# Mutations in an antibody Fv designed against pol4

The target was DNA polymerase type-X family protein pol4 from *Schizosaccharomyces pombe*.

Target sequence: MKILASSTNYVLHNRLSNSQYEDARSKIVNFGGEFTNDAAKADYIFVNYSQINRVRRELRTIGTPLETCVSCKLIVKIDWLNEPKESLTPGNPYVIWH

Starting Fv, numbered sequentially along each chain: VH: QVQLQQWGAGLLKPSETLSLTCAVYGGSFSDYYWSWIRQPPGKGLEWIGEIDHSGYTNYNPSLKSRVTISVETSKNQFSLKLSSVTAADTAVYYCARLDYTWDYFDYWGRGTLVTVSS VL: DIEMTQSPDSLAVSLGERATINCRSSQSVLYSSDNKNYLAWYQQNPGQPPKLLIYWASTRESGVPDRFSGSGSGTDFTLTISSLQAEDVAVYYCQQYYSTPLTFGQGTKVEIK

A model of the two together, with the target as the first chain:
């Protein structure tokens, strides 16, 4: 079973070039995940930030503050997509929020 | 104690590129986000954008098409370029540090007046 | 963008009297998740950069005299200088950090009457 099977995934575009953004989307699909353009529907949110408060700020900016994402389980540093050796759990070193 | 020292040309003609540099002394460069903020004469402050030590940026959408912020981490420096300037870009330009966690500014440079001739 | 509007644009106050500066945001800067107001106040003395006075609407930065206080919630905020001193002659700015772009009020100039 693929590592992102049965998940809905959002990529926050901030601090990513267009090519980095598209690369992240491709990796999500290759790992079995479904992509969404609506952060409020995501199970996982991938970000190029290491501090949750910066992510919260940008989610407020796009009109989907974190409290509106009822399905969100984890916010994950985007570099996890480069080497997804461990399953996404709250203890994963790439997870910055759960 | 953190000090931000800034420099760059203060007089430009229309269509030129504004270029400013900020050097950071007395603190961690890699742990913080760094910003440029400007203040037109007699007006309020406008956030231009931010950068981290790895070179990742986030810009004010109002300026995004003309602005480039860059970093030279080995020198603890970051810079601002603003292309195609007009008289509307005349302002005092500040470099500033965002708080470690939150998005208010705890240390500021002294400012550089940039005047764009008509 | 969240627009920040200050009033008045300028204010003349006698030494030792109270100065009151208002700041209004075009939308709430109170974040329901942590129940905090994402609002800061800065002082800018003539010829100097801004200096942080208050964050979270009412928390004084270290070294700021207790005559400075902040209050308000949501969209309406107030900076009060309880007894104006000569060194308080400056322009004061509010700033929201609820969302990007980070935005500032247009400033309120405080002078001695």
């Amino acid at each position: 079973m693929k590592i992102l099977a049965s998940s809905t995934n959002y990529v926050l575009h901030n601090r990513l070039s267009n090519s980095q953004y598209e690369d992240a989307r491709s990796k999500i699909v290759n790992f079995g995940g479904e992509f969404t353009n609506d952060a409020a529907k995501a199970d996982y949110i991938f970000v190029n930030y290491s501090q949750i408060n910066r992510v919260r700020r940008e989610l407020r900016t796009i009109g989907t503050p974190l409290e509106t994402c009822v399905s969100c389980k984890l916010i994950v540093k985007i570099d996890w997509l480069n080497e997804p050796k461990e399953s996404l759990t709250p203890g994963n070193p790439y997870v910055i929020w759960h | 104690q953190v000090q931000l020292q800034q420099w760059g040309a203060g007089l430009l003609k229309p269509s030129e590129t504004l270029s400013l540099t900020c050097a950071v002394y007395g603190g961690s460069f890699s742990d913080y986000y760094w910003s440029w903020i400007r203040q037109p004469p007699g007006k309020g402050l406008e956030w231009i954008g931010e950068i981290d030590h790895s070179g990742y940026t986030n810009y004010n959408p109002s300026l995004k098409s003309r602005v480039t912020i860059s970093v030279e981490t080995s020198k603890n420096q970051f810079s601002l370029k603003l292309s195609s300037v007009t008289a509307a870009d005349t302002a005092v330009y500040y470099c500033a540090r965002l708080d470690y966690t939150w998005d208010y500014f705890d240390y500021w440079g002294r400012g550089t007046l940039v005047t764009v001739s008509s | 963008d969240i627009e920040m509007t200050q009033s008045p644009d300028s204010l003349a106050v006698s030494l030792g009297e109270r100065a009151t500066i208002n700041c209004r945001s075009s939308q709430s800067v109170l974040y329901s998740s942590d129940n905090k107001n994402y609002l800061a106040w800065y002082q800018q003395n003539p010829g100097q950069p801004p200096k942080l006075l208050i964050y979270w609407a009412s928390t004084r930065e270290s070294g700021v005299p207790d005559r400075f206080s902040g209050s308000g919630s949501g969209t309406d905020f107030t900076l009060t200088i309880s007894s104006l001193q000569a060194e308080d002659v400056a322009v004061y700015y509010c700033q929201q950090y609820y969302s990007t772009p980070l935005t500032f009020g247009q400033g309120t100039k405080v002078e001695i009457k």

The structures and binding effects described here are plausible, but all were computed and none was measured.

## Heavy-chain CDR-H2 and its surroundings

Heavy-chain S35T+Y56S was predicted to be neutral. Heavy-chain Y56 in CDR-H2 had rested against target R15, and the smaller serine kept that contact while adding a hydrogen bond to target N48. Heavy-chain position 35 in CDR-H1 made no stable contact as either residue. Elsewhere, light-chain S32 lost its hydrogen bond to target E67. The starting Fv remained the working design.

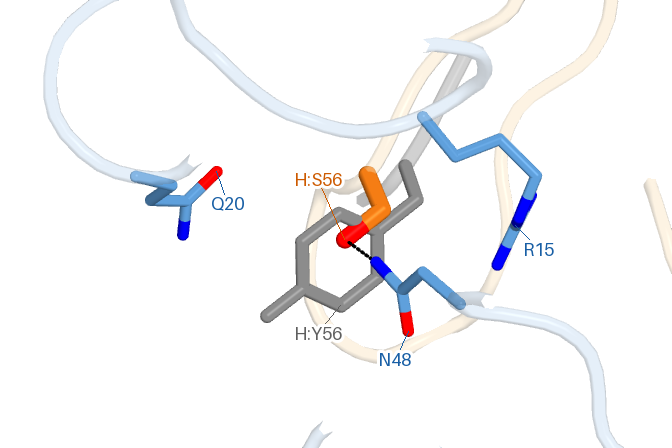
Heavy-chain Y56S beside target R15, Q20 and N48, with the old side chain gray, the new one orange and target residues blue. In every panel, a dashed line is a polar contact in that particular model; some don't hold up in repeat predictions, and the text doesn't count them.

Heavy-chain Y56S+K64E was predicted to be highly beneficial and became the working design. The serine again bonded to target N48, while framework position 64 had no lasting contact before or after. An unfavorable approach between heavy-chain E50 and target E58 disappeared, light-chain S33 replaced S32 in bonding to target E67, and light-chain Y38 lost contact with target R60. Reduced repulsion may have helped, as may a more negative Fv facing an arginine-rich site, but neither mutation was tested alone.

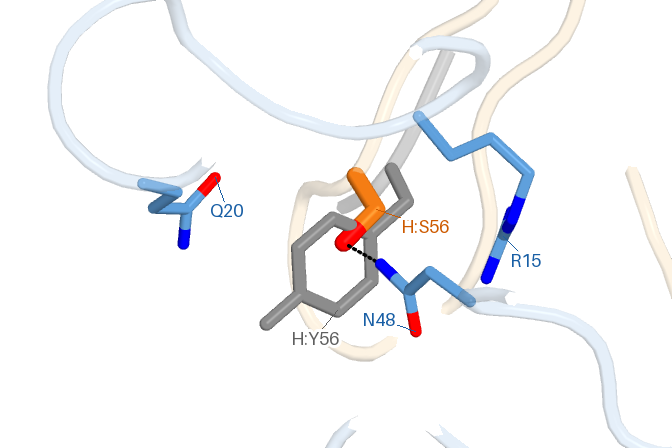
Heavy-chain Y56S with target R15, Q20 and N48.

## CDR-H3 and the light-chain tyrosines

Combining heavy-chain S56Q+T101Y with light-chain Y31R+Y98W was predicted to be severely damaging. The variant could not be placed reliably on the target, so its contacts were uncertain. Previously, light-chain Y31 in CDR-L1 had hydrogen-bonded to target R56 and E67, and both it and light-chain Y98 in CDR-L3 had lain against target R60. A new arginine among these target arginines could have been repelled, although the other mutations all added bulk and may have contributed.

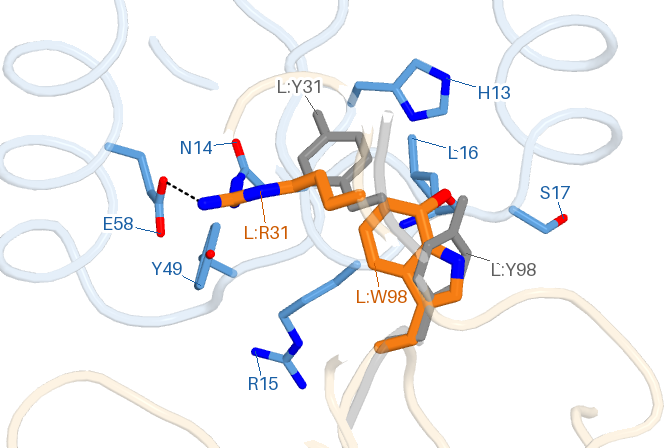
Light-chain Y31R+Y98W with target H13 to S17, Y49 and E58, the old binder superimposed on the new pose.

The CDR-H3 variant, heavy-chain L98Y+T101L+D103W, was predicted to be strongly deleterious. It too lacked a dependable binding orientation. Heavy-chain L98 and T101 had only grazed the target, whereas heavy-chain D103 had formed salt bridges with target R54 and R57. Replacing that carboxylate with a large, uncharged ring was a likely cause, possibly compounded by crowding from the new tyrosine.

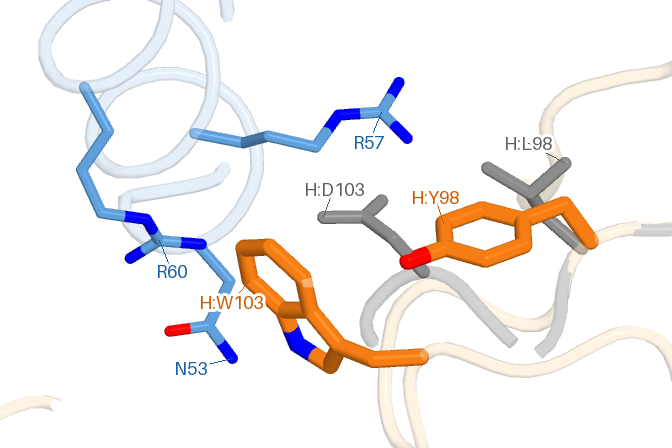
Heavy-chain L98Y+D103W with target N53, R57 and R60, the old binder superimposed on the new pose.

## Loops facing target R15 and the arginine-rich helix

Heavy-chain D31N+S56G+E64K with light-chain S99T was predicted to be advantageous, and all four mutations were carried forward. In CDR-L3, light-chain S99 had contacted target T61, and threonine, with its extra methyl group, also reached target R60. Heavy-chain G56 gave up the bond to target N48 and only brushed target R15, which gained a hydrogen bond from heavy-chain S54. Heavy-chain positions 31 and 64 had no persistent contacts. The gain could not be assigned to one mutation, but it did not require the framework glutamate.

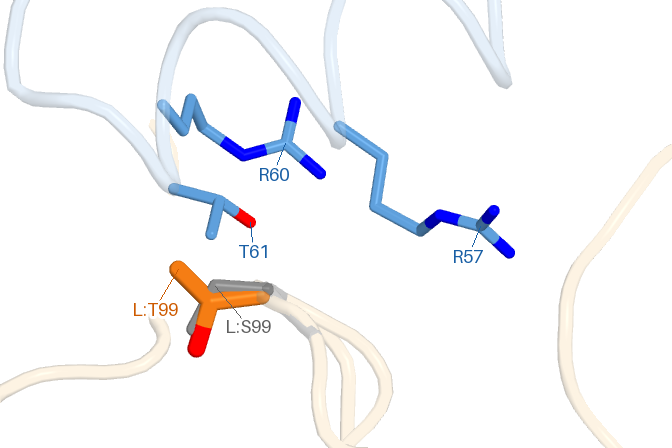
Light-chain S99T with target R57, R60 and T61.

For heavy-chain T57W+N58W with light-chain Y98W, the predicted effect was severely damaging. Heavy-chain N58 in CDR-H2 had hydrogen-bonded to target N14 and E58, whereas tryptophan made only glancing contacts. Heavy-chain E50 also switched its salt bridge from target R57 to R15. The other two tryptophans preserved the backbone hydrogen bonds at their positions, suggesting that the harm lay mainly in the disturbed polar network around heavy-chain position 58.

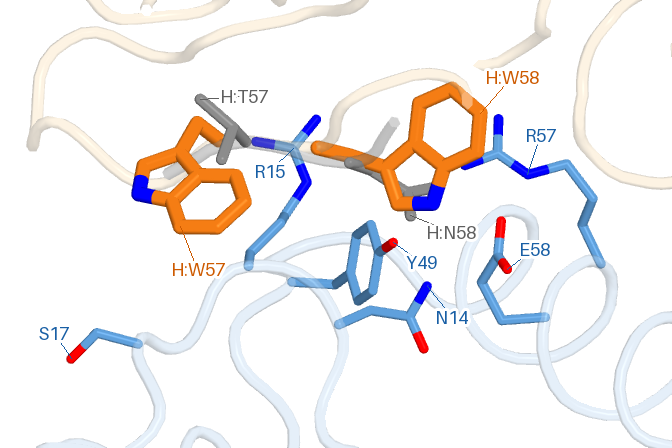
Heavy-chain T57W+N58W with target N14, R15, S17, Y49, R57 and E58.

Heavy-chain S54A+G56A was predicted to be tolerated, leaving the working design unchanged. Heavy-chain A56 settled against target R15 and formed a backbone hydrogen bond with it, but that arginine lost its bonds to heavy-chain S54 and the heavy-chain T57 backbone. These changes within CDR-H2 may have offset each other.

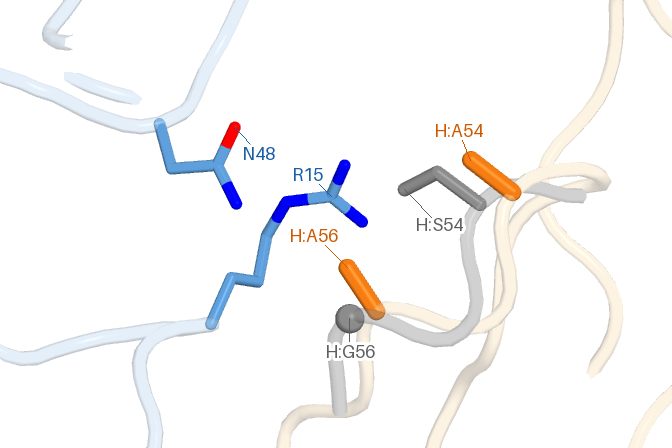
Heavy-chain S54A+G56A with target R15 and N48.

The single mutation heavy-chain L98M was predicted to be neutral and was not retained. Both hydrophobic side chains made only marginal contact with target R54 and R57, consistent with a minor role for this CDR-H3 exchange. Nearby hydrogen bonds were rearranged without net benefit.

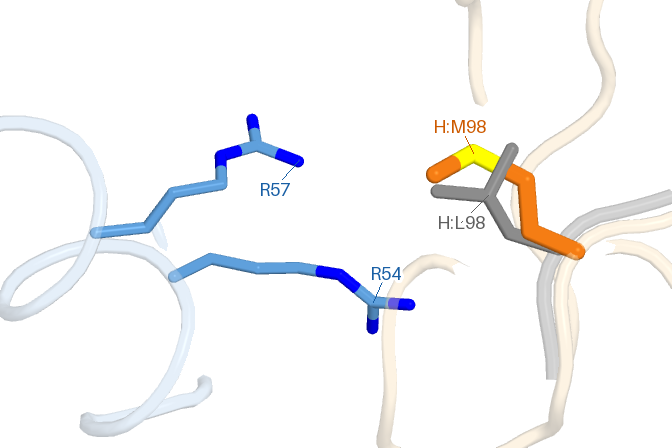
Heavy-chain L98M with target R54 and R57.

## CDR-L1 and CDR-L3

Heavy-chain G56A with light-chain S33P+T99V was predicted to be beneficial and became the working design. Alanine again added packing and a backbone hydrogen bond to target R15, while heavy-chain S54 lost its bond to that residue. In CDR-L1, light-chain P33 stayed against target E67 without the serine's hydrogen bond, and light-chain V99 kept the contacts with target R60 and T61. Alanine and proline both restrict backbone motion and may have steadied their loops.

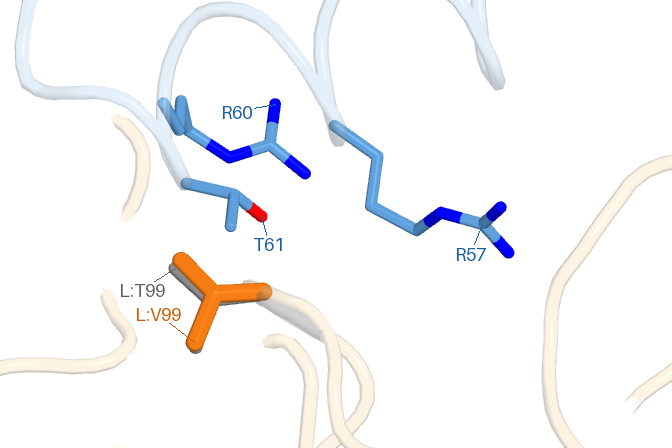
Light-chain T99V with target R57, R60 and T61.

The reversion light-chain V99T was predicted to be neutral, so valine stayed. These similarly shaped, branched residues both lay against target R60 and T61, and the hydroxyl appeared to matter little. The preceding gain therefore probably came from heavy-chain G56A, light-chain S33P or both.

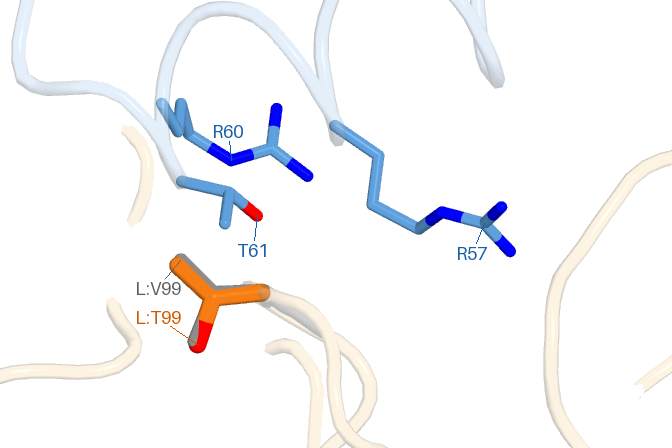
Light-chain V99T with target R57, R60 and T61.

Light-chain Y31E+T100K was predicted to be strongly deleterious, and no trustworthy complex emerged. Light-chain Y31 had spanned target R56, R60 and E67, while light-chain T100 had fitted against target R57 and hydrogen-bonded to target E58 and T61. Glutamate removed the aromatic surface and may have repelled target E67, and lysine was perhaps too long for the threonine's site. Opposite charges were available near both positions but apparently did not compensate.

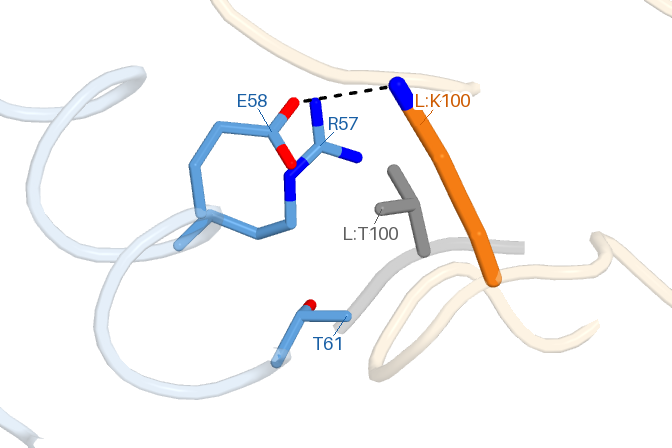
Light-chain T100K with target R57, E58 and T61.

## Heavy-chain loops together with light-chain positions 33 and 99

Heavy-chain Y100F with light-chain P33S+V99T was predicted to be damaging. In CDR-H3, phenylalanine kept the backbone hydrogen bonds to target Q51 and R54. Light-chain S33 regained its bond to target E67, and light-chain T99 packed as valine had. These contacts did not explain the decline.

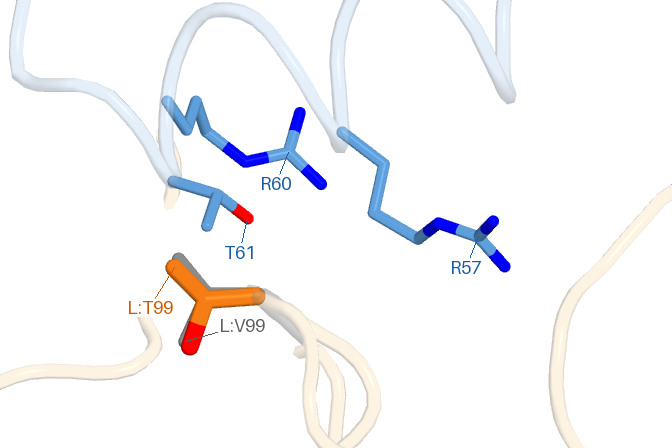
Light-chain V99T beside target R57, R60 and T61.

Pairing heavy-chain N58Q with light-chain P33S+V99T was predicted to be tolerated, and the working design was kept. The longer amide retained the hydrogen bond to target E58 and exchanged target N14 for Y49 and R57, so it could apparently fill a similar polar role. The light-chain contacts changed as in the previous variant.

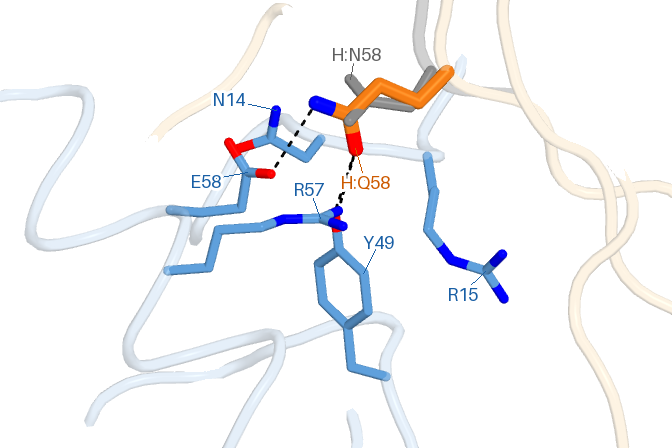
Heavy-chain N58Q with target N14, R15, Y49, R57 and E58.

Heavy-chain S54T with light-chain P33S+V99T was predicted to be neutral and was not adopted. Serine and threonine at this CDR-H2 position both only skimmed target R15, and light-chain S33 again bonded to target E67. Since the light-chain pair was tolerated in two variants, heavy-chain Y100F was the likelier source of the earlier decline, although it was never isolated.

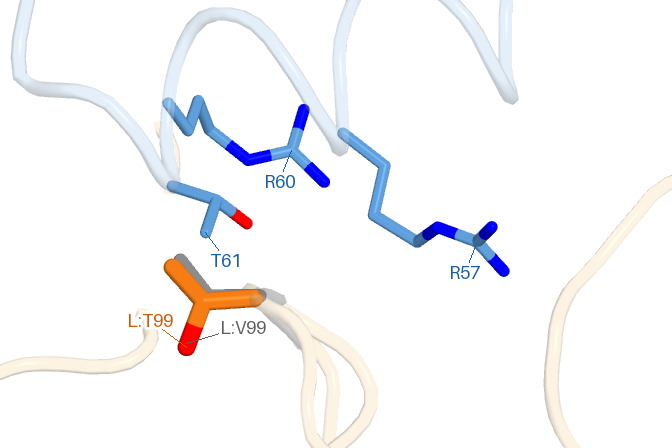
Light-chain V99T near target R57, R60 and T61.

## The interface as a whole

The best design carried heavy-chain D31N+Y56A and light-chain S33P+S99V. Together, these mutations were predicted to be highly advantageous over the starting Fv, and the interface was modelled with confidence.

Best design: VH: QVQLQQWGAGLLKPSETLSLTCAVYGGSFSNYYWSWIRQPPGKGLEWIGEIDHSGATNYNPSLKSRVTISVETSKNQFSLKLSSVTAADTAVYYCARLDYTWDYFDYWGRGTLVTVSS VL: DIEMTQSPDSLAVSLGERATINCRSSQSVLYSPDNKNYLAWYQQNPGQPPKLLIYWASTRESGVPDRFSGSGSGTDFTLTISSLQAEDVAVYYCQQYYVTPLTFGQGTKVEIK

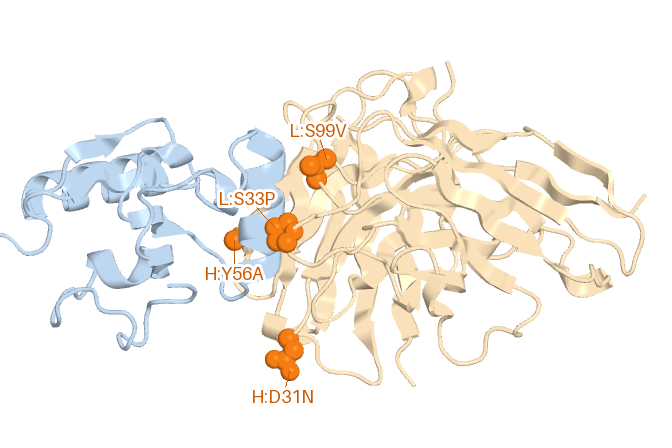
The whole complex, with pol4 pale blue, the Fv pale orange and side chains that differ from the start as orange spheres.

The predictions favored acidic residues opposite the target's arginines: heavy-chain D103 with target R54 and R57, heavy-chain E50 with target R57, and heavy-chain D52 with target R15. Aromatic packing came from heavy-chain Y33 and W102 and light-chain Y31 and Y98, while the CDR-H3 backbone bonded to target Q51 and R54.

Around this core, the models favored a small residue such as alanine at heavy-chain 56, an amide at heavy-chain 58, valine or threonine at light-chain 99, threonine at light-chain 100 and, tentatively, tyrosine at heavy-chain 100. They disfavored combinations that put bulky rings in place of heavy-chain N58 or D103, or charged side chains in place of light-chain Y31 or T100.